Client: One glutamate stands out at this site, on a target strand beside a nanobody loop. The target is a fluoroacetyl-CoA-specific thioesterase-like domain-containing protein from Actinomycetes: MQHEVTDADTAVTVGSGDVPVLATPRLIAWLEAATVRAAASFTGSGQTTVGTAVRVRHLRATPVGGRVEVSAEASASVAGGRLTFAVQAVDGSGRLVATGEIDRAVVDRQQFLARTADPAAGR

The starting nanobody is: QVQLQESGGGLVQPGGSLRLSCAASGTISNILTLGWYRQAPGKERELVASIFRRGTANYAESVEGRFTISRDNVKNTLYLQMNSLKPEDTAMYYCRDIESESWGQGTQVTVSS

The predicted pose of the binder on its target:
């Protein structure tokens, strides 16, 4: 998955810092999106995945107009529907921008949304 | 800490093929990502290809379709199959855990008529 860094993606704009380079939380969102694609083969009808942990190092700054390619691979699944993905990002010159892992959980979509949608109303 | 040793370089004509090997001193099955890098004289090192633990590979645009990275977690070896070689592929080639800070000696690939 390839992304071009825009002004909207910078740390100063996202609010995660005061420099006009790719924000770490935005890069993590792109890496998570790659894990959503990689998780598709682990879900059945009515299931989805949700992110549960992020262990990523952001190693190189990318300026506005720079390109970043993100990728993910499912490394293992464990009992209870927990998945771990290896993730990486490289820039347009092929230099390593980020590396690490992201965890996701397989959940029933309706059950998950029902638990989160009722903060005040009992049932 | 796993040590990695490059081999298989040589002189080859344009359009030829070469297979690089990277032998590990220990187990690589728990290393998330292994990579091949190259450095031509006067240029910065660049990531040529990388491979995740379970075999998902990524390639620089300049080599995609011509190079194939693979890893054998049983034999603890990383490979780079290089086909349709061009003079621009002339460089010292290095293998590494992508998170490592150290470099091996490398293996020279020279593409020349």
């Amino acid at each position: 998955m390839q992304h071009e860094v825009t002004d909207a993606d910078t740390a100063v704009t996202v609010g995660s810092g005061d420099v006009p380079v790719l924000a770490t939380p935005r890069l993590i969102a792109w890496l998570e999106a790659a894990t959503v694609r990689a998780a598709a083969s682990f879900t059945g009808s009515g299931q989805t995945t949700v992110g549960t942990a992020v262990r990523v190092r952001h190693l190189r700054a990318t300026p506005v107009g720079g390109r970043v390619e993100v990728s993910a691979e499912a490394s293992a699944s464990v009992a209870g529907g927990r998945l771990t993905f290896a993730v990486q990002a490289v820039d347009g010159s092929g230099r390593l921008v980020a590396t690490g892992e992201i965890d996701r959980a397989v959940v029933d979509r309706q059950q998950f949304l029902a638990r989160t949608a009722d903060p005040a109303a009992g049932r | 800490q796993v040590q990695l040793q490059e081999s298989g370089g040589g002189l080859v004509q344009p359009g030829g093929s070469l297979r690089l090997s990277c032998a590990a001193s220990g187990t690589i099955s728990n290393i998330l990502t292994l990579g091949w890098y190259r450095q031509a004289p006067g240029k910065e090192r660049e990531l040529v290809a990388s491979i995740f633990r379970r075999g998902t590979a990524n390639y620089a645009e300049s080599v995609e379709g011509r190079f194939t990275i693979s890893r054998d977690n049983v034999k603890n070896t990383l490979y780079l199959q290089m086909n349709s070689l061009k003079p621009e592929d002339t460089a010292m080639y290095y293998c590494r855990d992508i998170e490592s800070e150290s470099w091996g000696q490398g293996t020279q690939v020279t593409v020349s008529s």

Consultant: That is target E73, numbering sequentially along each chain rather than by an antibody scheme. The binder's CDR2 hydrogen-bonds to it through the backbone of R53, R54, G55 and T56, while CDR1 and CDR3 reach neighbouring strands. Every structure and every shift in binding here comes from computation, not experiment. Each variant is compared with the reference, the best design up to that point.

Client: What does F52→N do in the binder's CDR2?

Consultant: It is predicted to be strongly deleterious. The ring lies across target S71, A72, E73, A86, V87 and Q88, and with asparagine no reliable binding arrangement emerges. A small polar amide probably cannot cover that stretch of sheet.

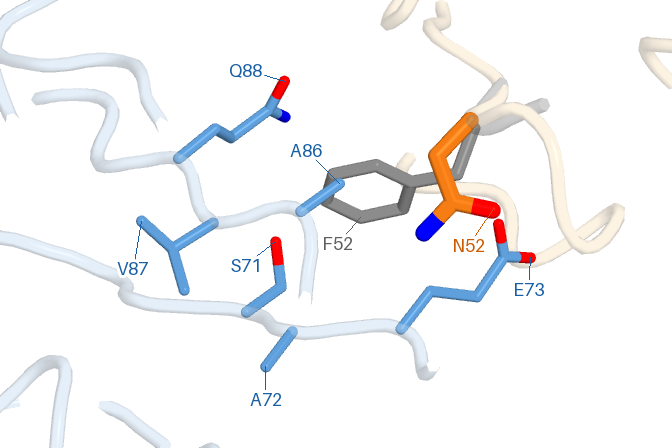
F52→N, laid onto the earlier design's pose, by target S71, E73, A86 and Q88, with the old side chain gray, the new one orange and target residues blue. In every panel, a dashed line is a polar contact in that particular model; the text goes by what most predictions agree on, which may be fewer bonds.

Client: And T33→D, in CDR1?

Consultant: Expect a much weaker binder. Threonine only grazes target Q88, yet the aspartate variant has no convincing placement. One possibility is that a negative charge is costly so close to the interface.

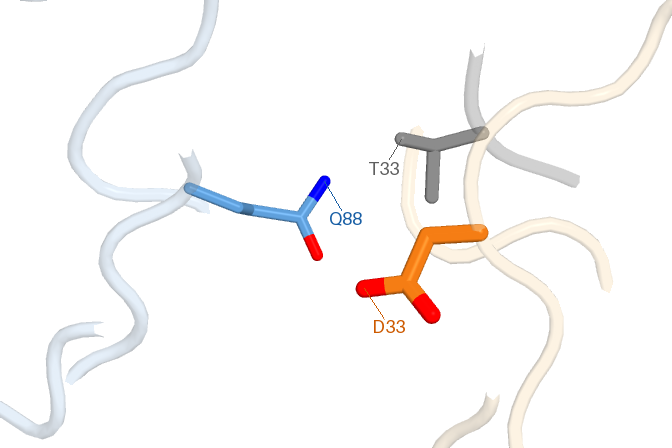
T33→D beside target Q88.

Client: How does I98→M fare in CDR3?

Consultant: It is predicted to be beneficial and becomes the reference. Isoleucine rests against target L96, whereas methionine brushes Q88, V90 and L96. Binder T33 gains a hydrogen bond to target Q88, and framework Y37 one to the backbone of target G94. Binder L32 and E99 lose their packing against target E101 and T99, respectively. The flexible, unbranched side chain may let the surrounding surface settle better.

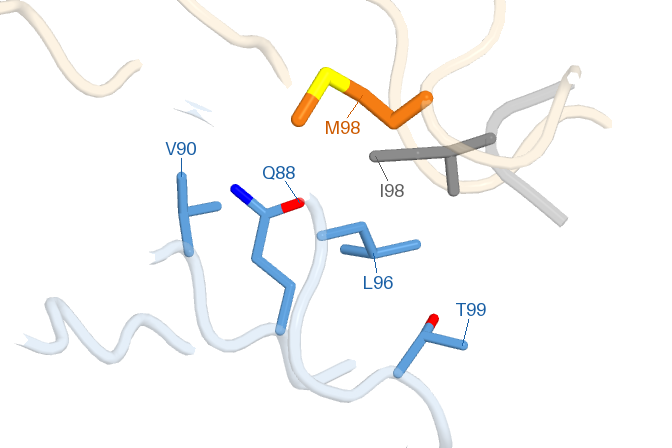
I98→M among target Q88, V90, L96 and T99.

Client: What about G55→N in CDR2?

Consultant: The prediction is sharply deleterious. The glycine backbone hydrogen-bonds to target E73, and with asparagine the complex cannot be modelled with confidence. Glycine permits tight turns and takes little room, and either property could matter here.

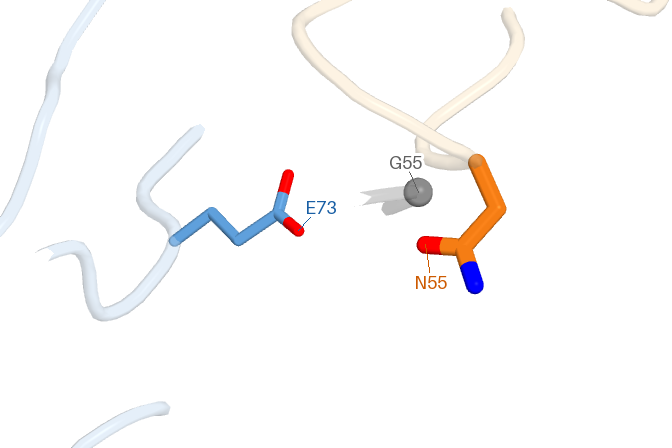
G55→N next to target E73.

Client: Suppose the edit is F52→L.

Consultant: That variant is expected to bind far more weakly. Leucine still touches target A72, E73 and Q88 but gives up S71, A86 and V87. New contacts elsewhere, including a salt bridge from binder R53 to target E101, do not compensate. Hydrophobicity alone seems insufficient without the ring's broad face.

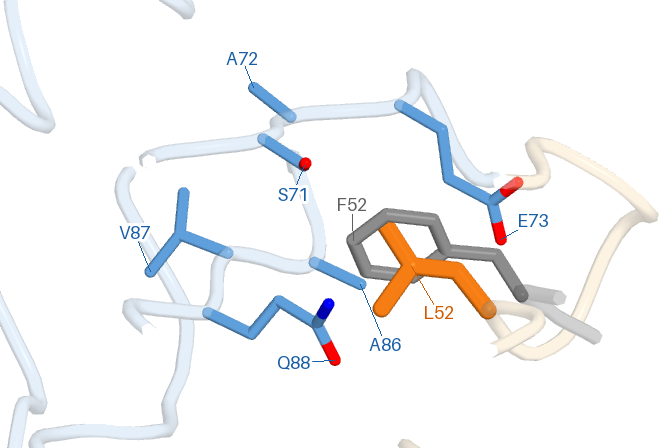
F52→L against target S71, A72, E73, A86, V87 and Q88.

Client: What happens with S50→G, also in CDR2?

Consultant: It is predicted to be neutral, so serine stays. Its hydrogen bond to target Q88 disappears, as does the bond from binder Y37 to target G94, while binder M98 settles against Q88. Either those bonds are worth little or the new packing offsets them.

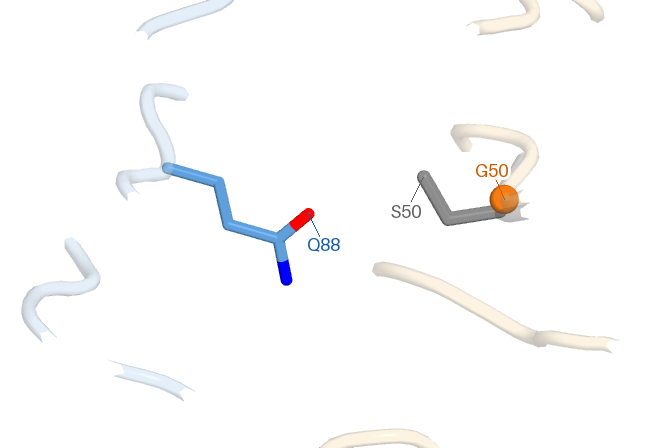
S50→G near target Q88.

Client: And L32→G in CDR1?

Consultant: Predicted binding is essentially unchanged, and the reference keeps its leucine. That side chain leans on target A86, whereas glycine makes no lasting contact, so this bit of packing appears to contribute little.

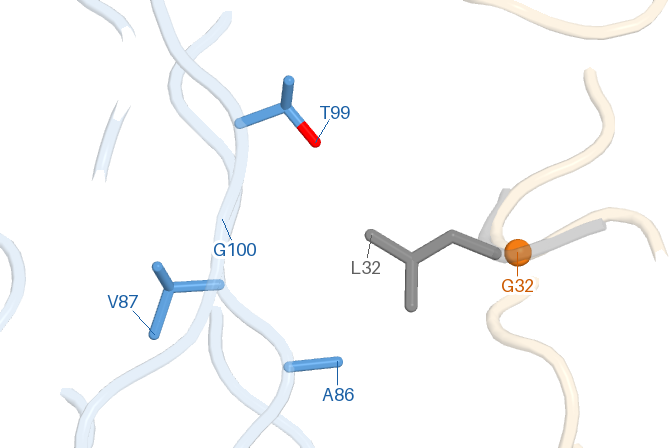
L32→G by target A86, V87, T99 and G100.

Client: How about T33→S?

Consultant: This is expected to be a stronger binder, and it takes over as the reference. Threonine both hydrogen-bonds to target Q88 and presses against it; serine keeps just the bond. Binder E99 also regains its packing against target T99. Removing the methyl group may ease crowding while preserving the useful hydroxyl.

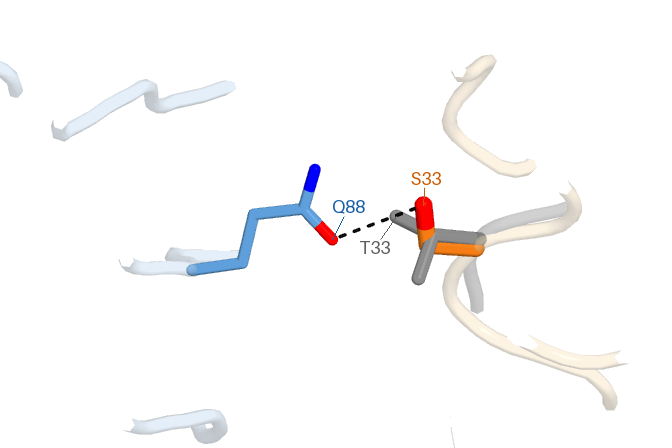
T33→S beside target Q88.

Client: From there, what does S33→H give?

Consultant: An edit predicted to be deleterious. Histidine keeps the hydrogen bond to target Q88, adds one to T99, and lies against Q88 and L96. Binder N58 also bonds to target S71, but binder E99 loses its packing against target T99. The extra contacts bring no net gain, perhaps because the ring is too bulky here.

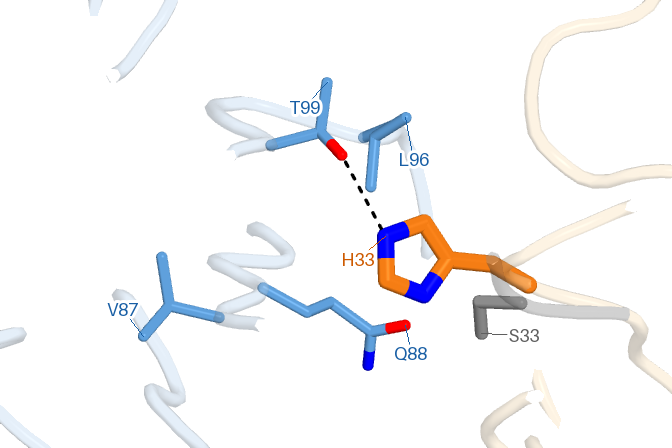
S33→H among target V87, Q88, L96 and T99.

Client: Where does R54→F, in CDR2, come out?

Consultant: As a weaker binder, by prediction. Both residues make a backbone hydrogen bond to target E73 and nestle against E73, S75 and A76, so the contacts do not explain the drop. Arginine's positive charge may suit the surroundings of that glutamate, but this is conjecture.

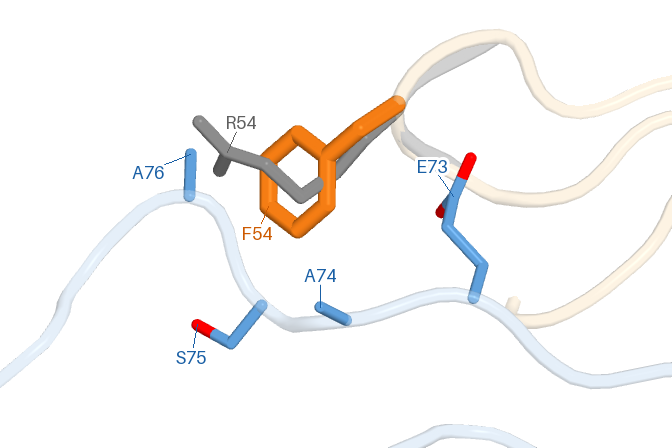
R54→F alongside target E73, A74, S75 and A76.

Client: What is the result for N58→Y, just along the chain?

Consultant: It is predicted to be highly deleterious. Asparagine only skims target S71 and Q88, while tyrosine reaches V90. Binder M98 gains packing against target L96, but binder Y37 loses its bond to the backbone of target G94. S50→G loses that bond with no predicted penalty, so it is unlikely to be the whole explanation. The large ring may disturb how the surfaces meet.

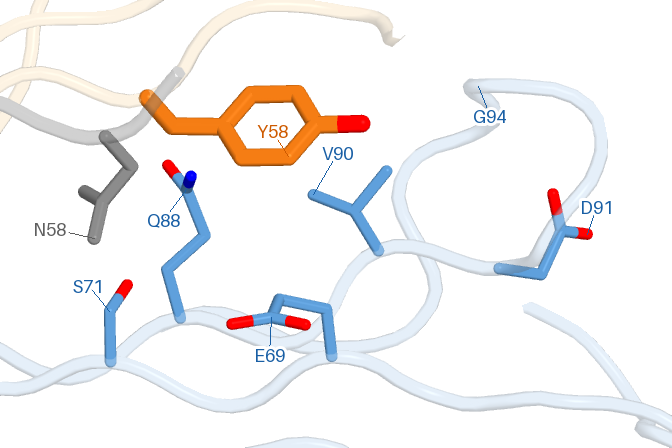
N58→Y near target S71, Q88, V90 and G94.

Client: And G55→V?

Consultant: A far weaker binder is expected. Where glycine offers its backbone to target E73, valine leaves no dependable model of the complex. Its branched side chain restricts the backbone and plausibly upsets the turn.

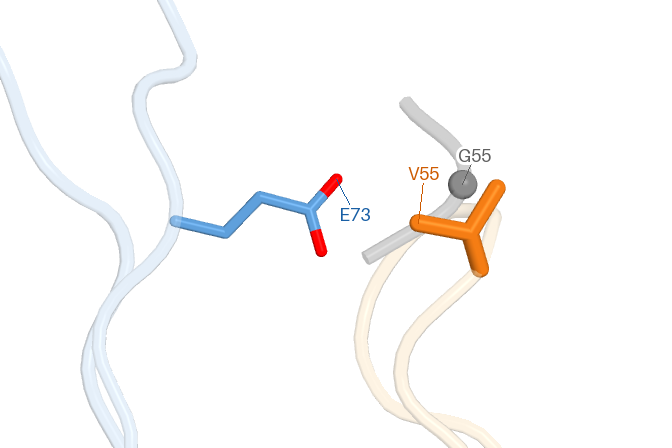
G55→V next to target E73.

Client: What about R54→N?

Consultant: That edit is predicted to be severely deleterious. Arginine lies along target E73, S75 and A76, and the asparagine variant finds no clear position on the target. Phenylalanine preserves those contacts at a smaller predicted cost, which suggests that reach matters here, possibly alongside charge.

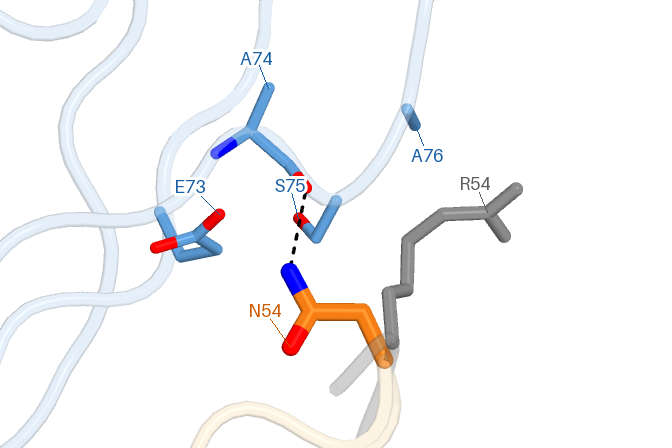
R54→N alongside target E73, A74, S75 and A76.

Client: How does G55→F do?

Consultant: Binding is expected to be much weaker. Again no trustworthy arrangement replaces the one in which glycine bonds to target E73. Polar, branched and aromatic replacements share this result, so the loop probably needs the absence of a side chain.

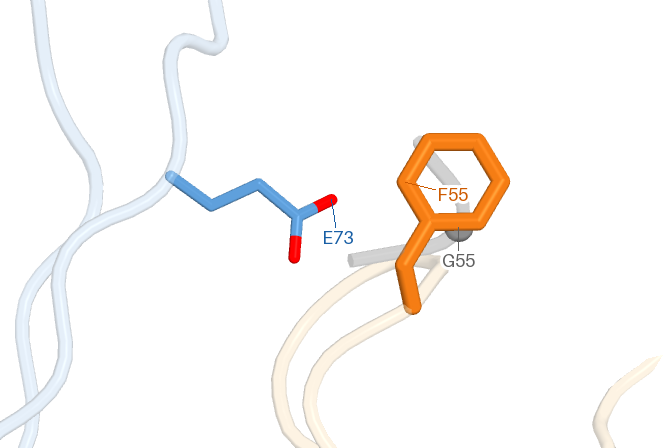
G55→F next to target E73.

Client: And the edit L32→R?

Consultant: It is predicted to be beneficial and is carried into the reference. Arginine retains leucine's contact with target A86 and extends over G100. It hydrogen-bonds to target T99 and the G100 backbone, and forms a salt bridge with E101. Binder E99 also gains a hydrogen bond to target T99. Since glycine is neutral here, the gain likely comes from reaching polar partners that leucine cannot bond with.

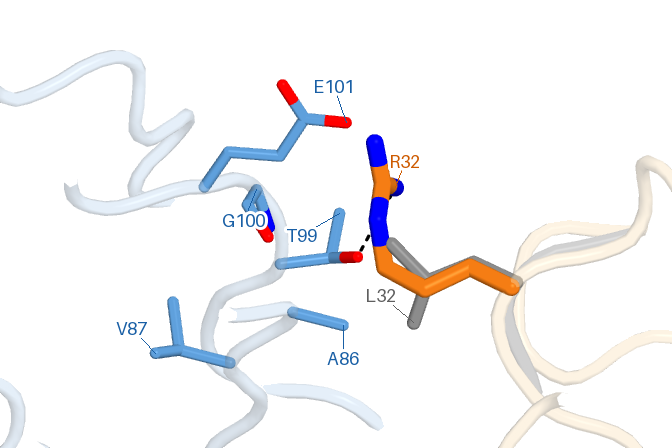
L32→R among target A86, T99, G100 and E101.

Client: With that arginine present, what does S33→H do?

Consultant: The variant is expected to be a weaker binder. As before, histidine bonds to target Q88 and T99 and sits against Q88 and L96, where serine only bonds to Q88. Now binder R32 loses its packing and hydrogen bond at target G100, along with its salt bridge to E101. The ring seems to make its contacts at its neighbour's expense.

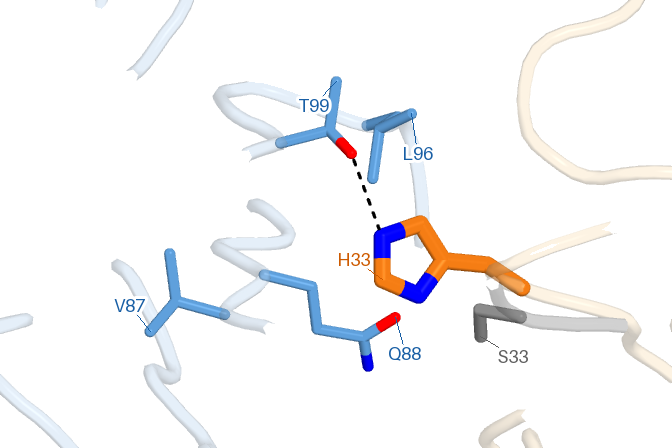
S33→H among target V87, Q88, L96 and T99.

Client: And F52→L on this reference?

Consultant: The predicted effect is strongly deleterious. Of the patch beneath the ring, leucine holds only target E73 and Q88. Binder M98 gains packing against target L96, but binder Y37 loses its bond to target G94 and binder R54 slips off target S75. The edits accumulated elsewhere apparently cannot make up for the missing ring.

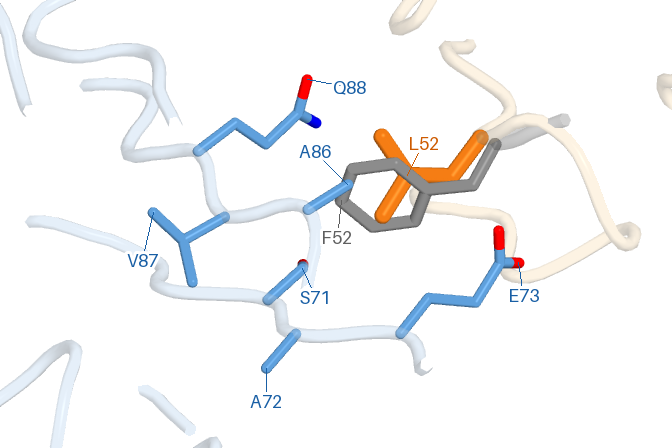
F52→L against target S71, A72, E73, A86, V87 and Q88.

Client: Which design comes out best overall?

Consultant: The one with L32→R + T33→S + I98→M. It is expected to be a much stronger binder than the start, and its interface is modelled with confidence. Its sequence is: QVQLQESGGGLVQPGGSLRLSCAASGTISNIRSLGWYRQAPGKERELVASIFRRGTANYAESVEGRFTISRDNVKNTLYLQMNSLKPEDTAMYYCRDMESESWGQGTQVTVSS

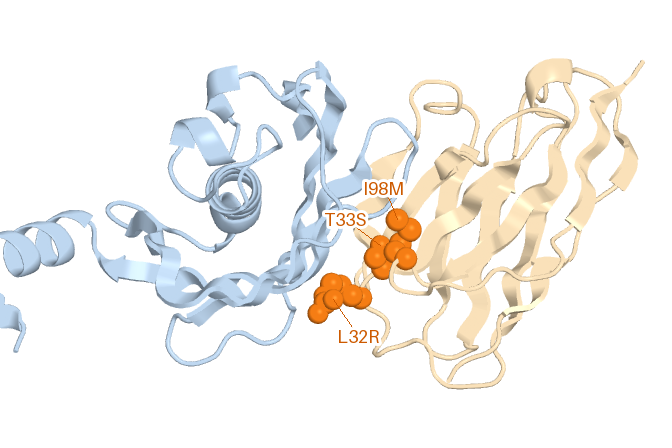
The whole final complex, with the target pale blue, the binder pale orange and side chains that differ from the start as orange spheres.

Client: So what does this target want from a binder?

Consultant: The predictions favor a CDR2 that holds target E73 through backbone hydrogen bonds, with glycine at binder position 55 and a long side chain, preferably arginine, at 54. Beside them, F52 provides a broad aromatic face over the strands carrying target E73 and Q88.

In CDR1, they favor a long, positive side chain at 32 to reach target T99, G100 and E101, and a small hydroxyl at 33 for target Q88. Flexible methionine is preferred to isoleucine at 98, though its own contacts are light. Binder E99 pairs with target R57, and framework Y37 and L47 meet the target around G94, but no variant tests those positions directly. The hydrogen bond from binder S50 appears dispensable.

The predictions argue against shrinking binder F52, adding a side chain at 55, replacing R54 with asparagine or phenylalanine, putting aspartate or histidine at 33, or placing tyrosine at 58. Added contacts are not favored in themselves, especially when they displace a neighbour's.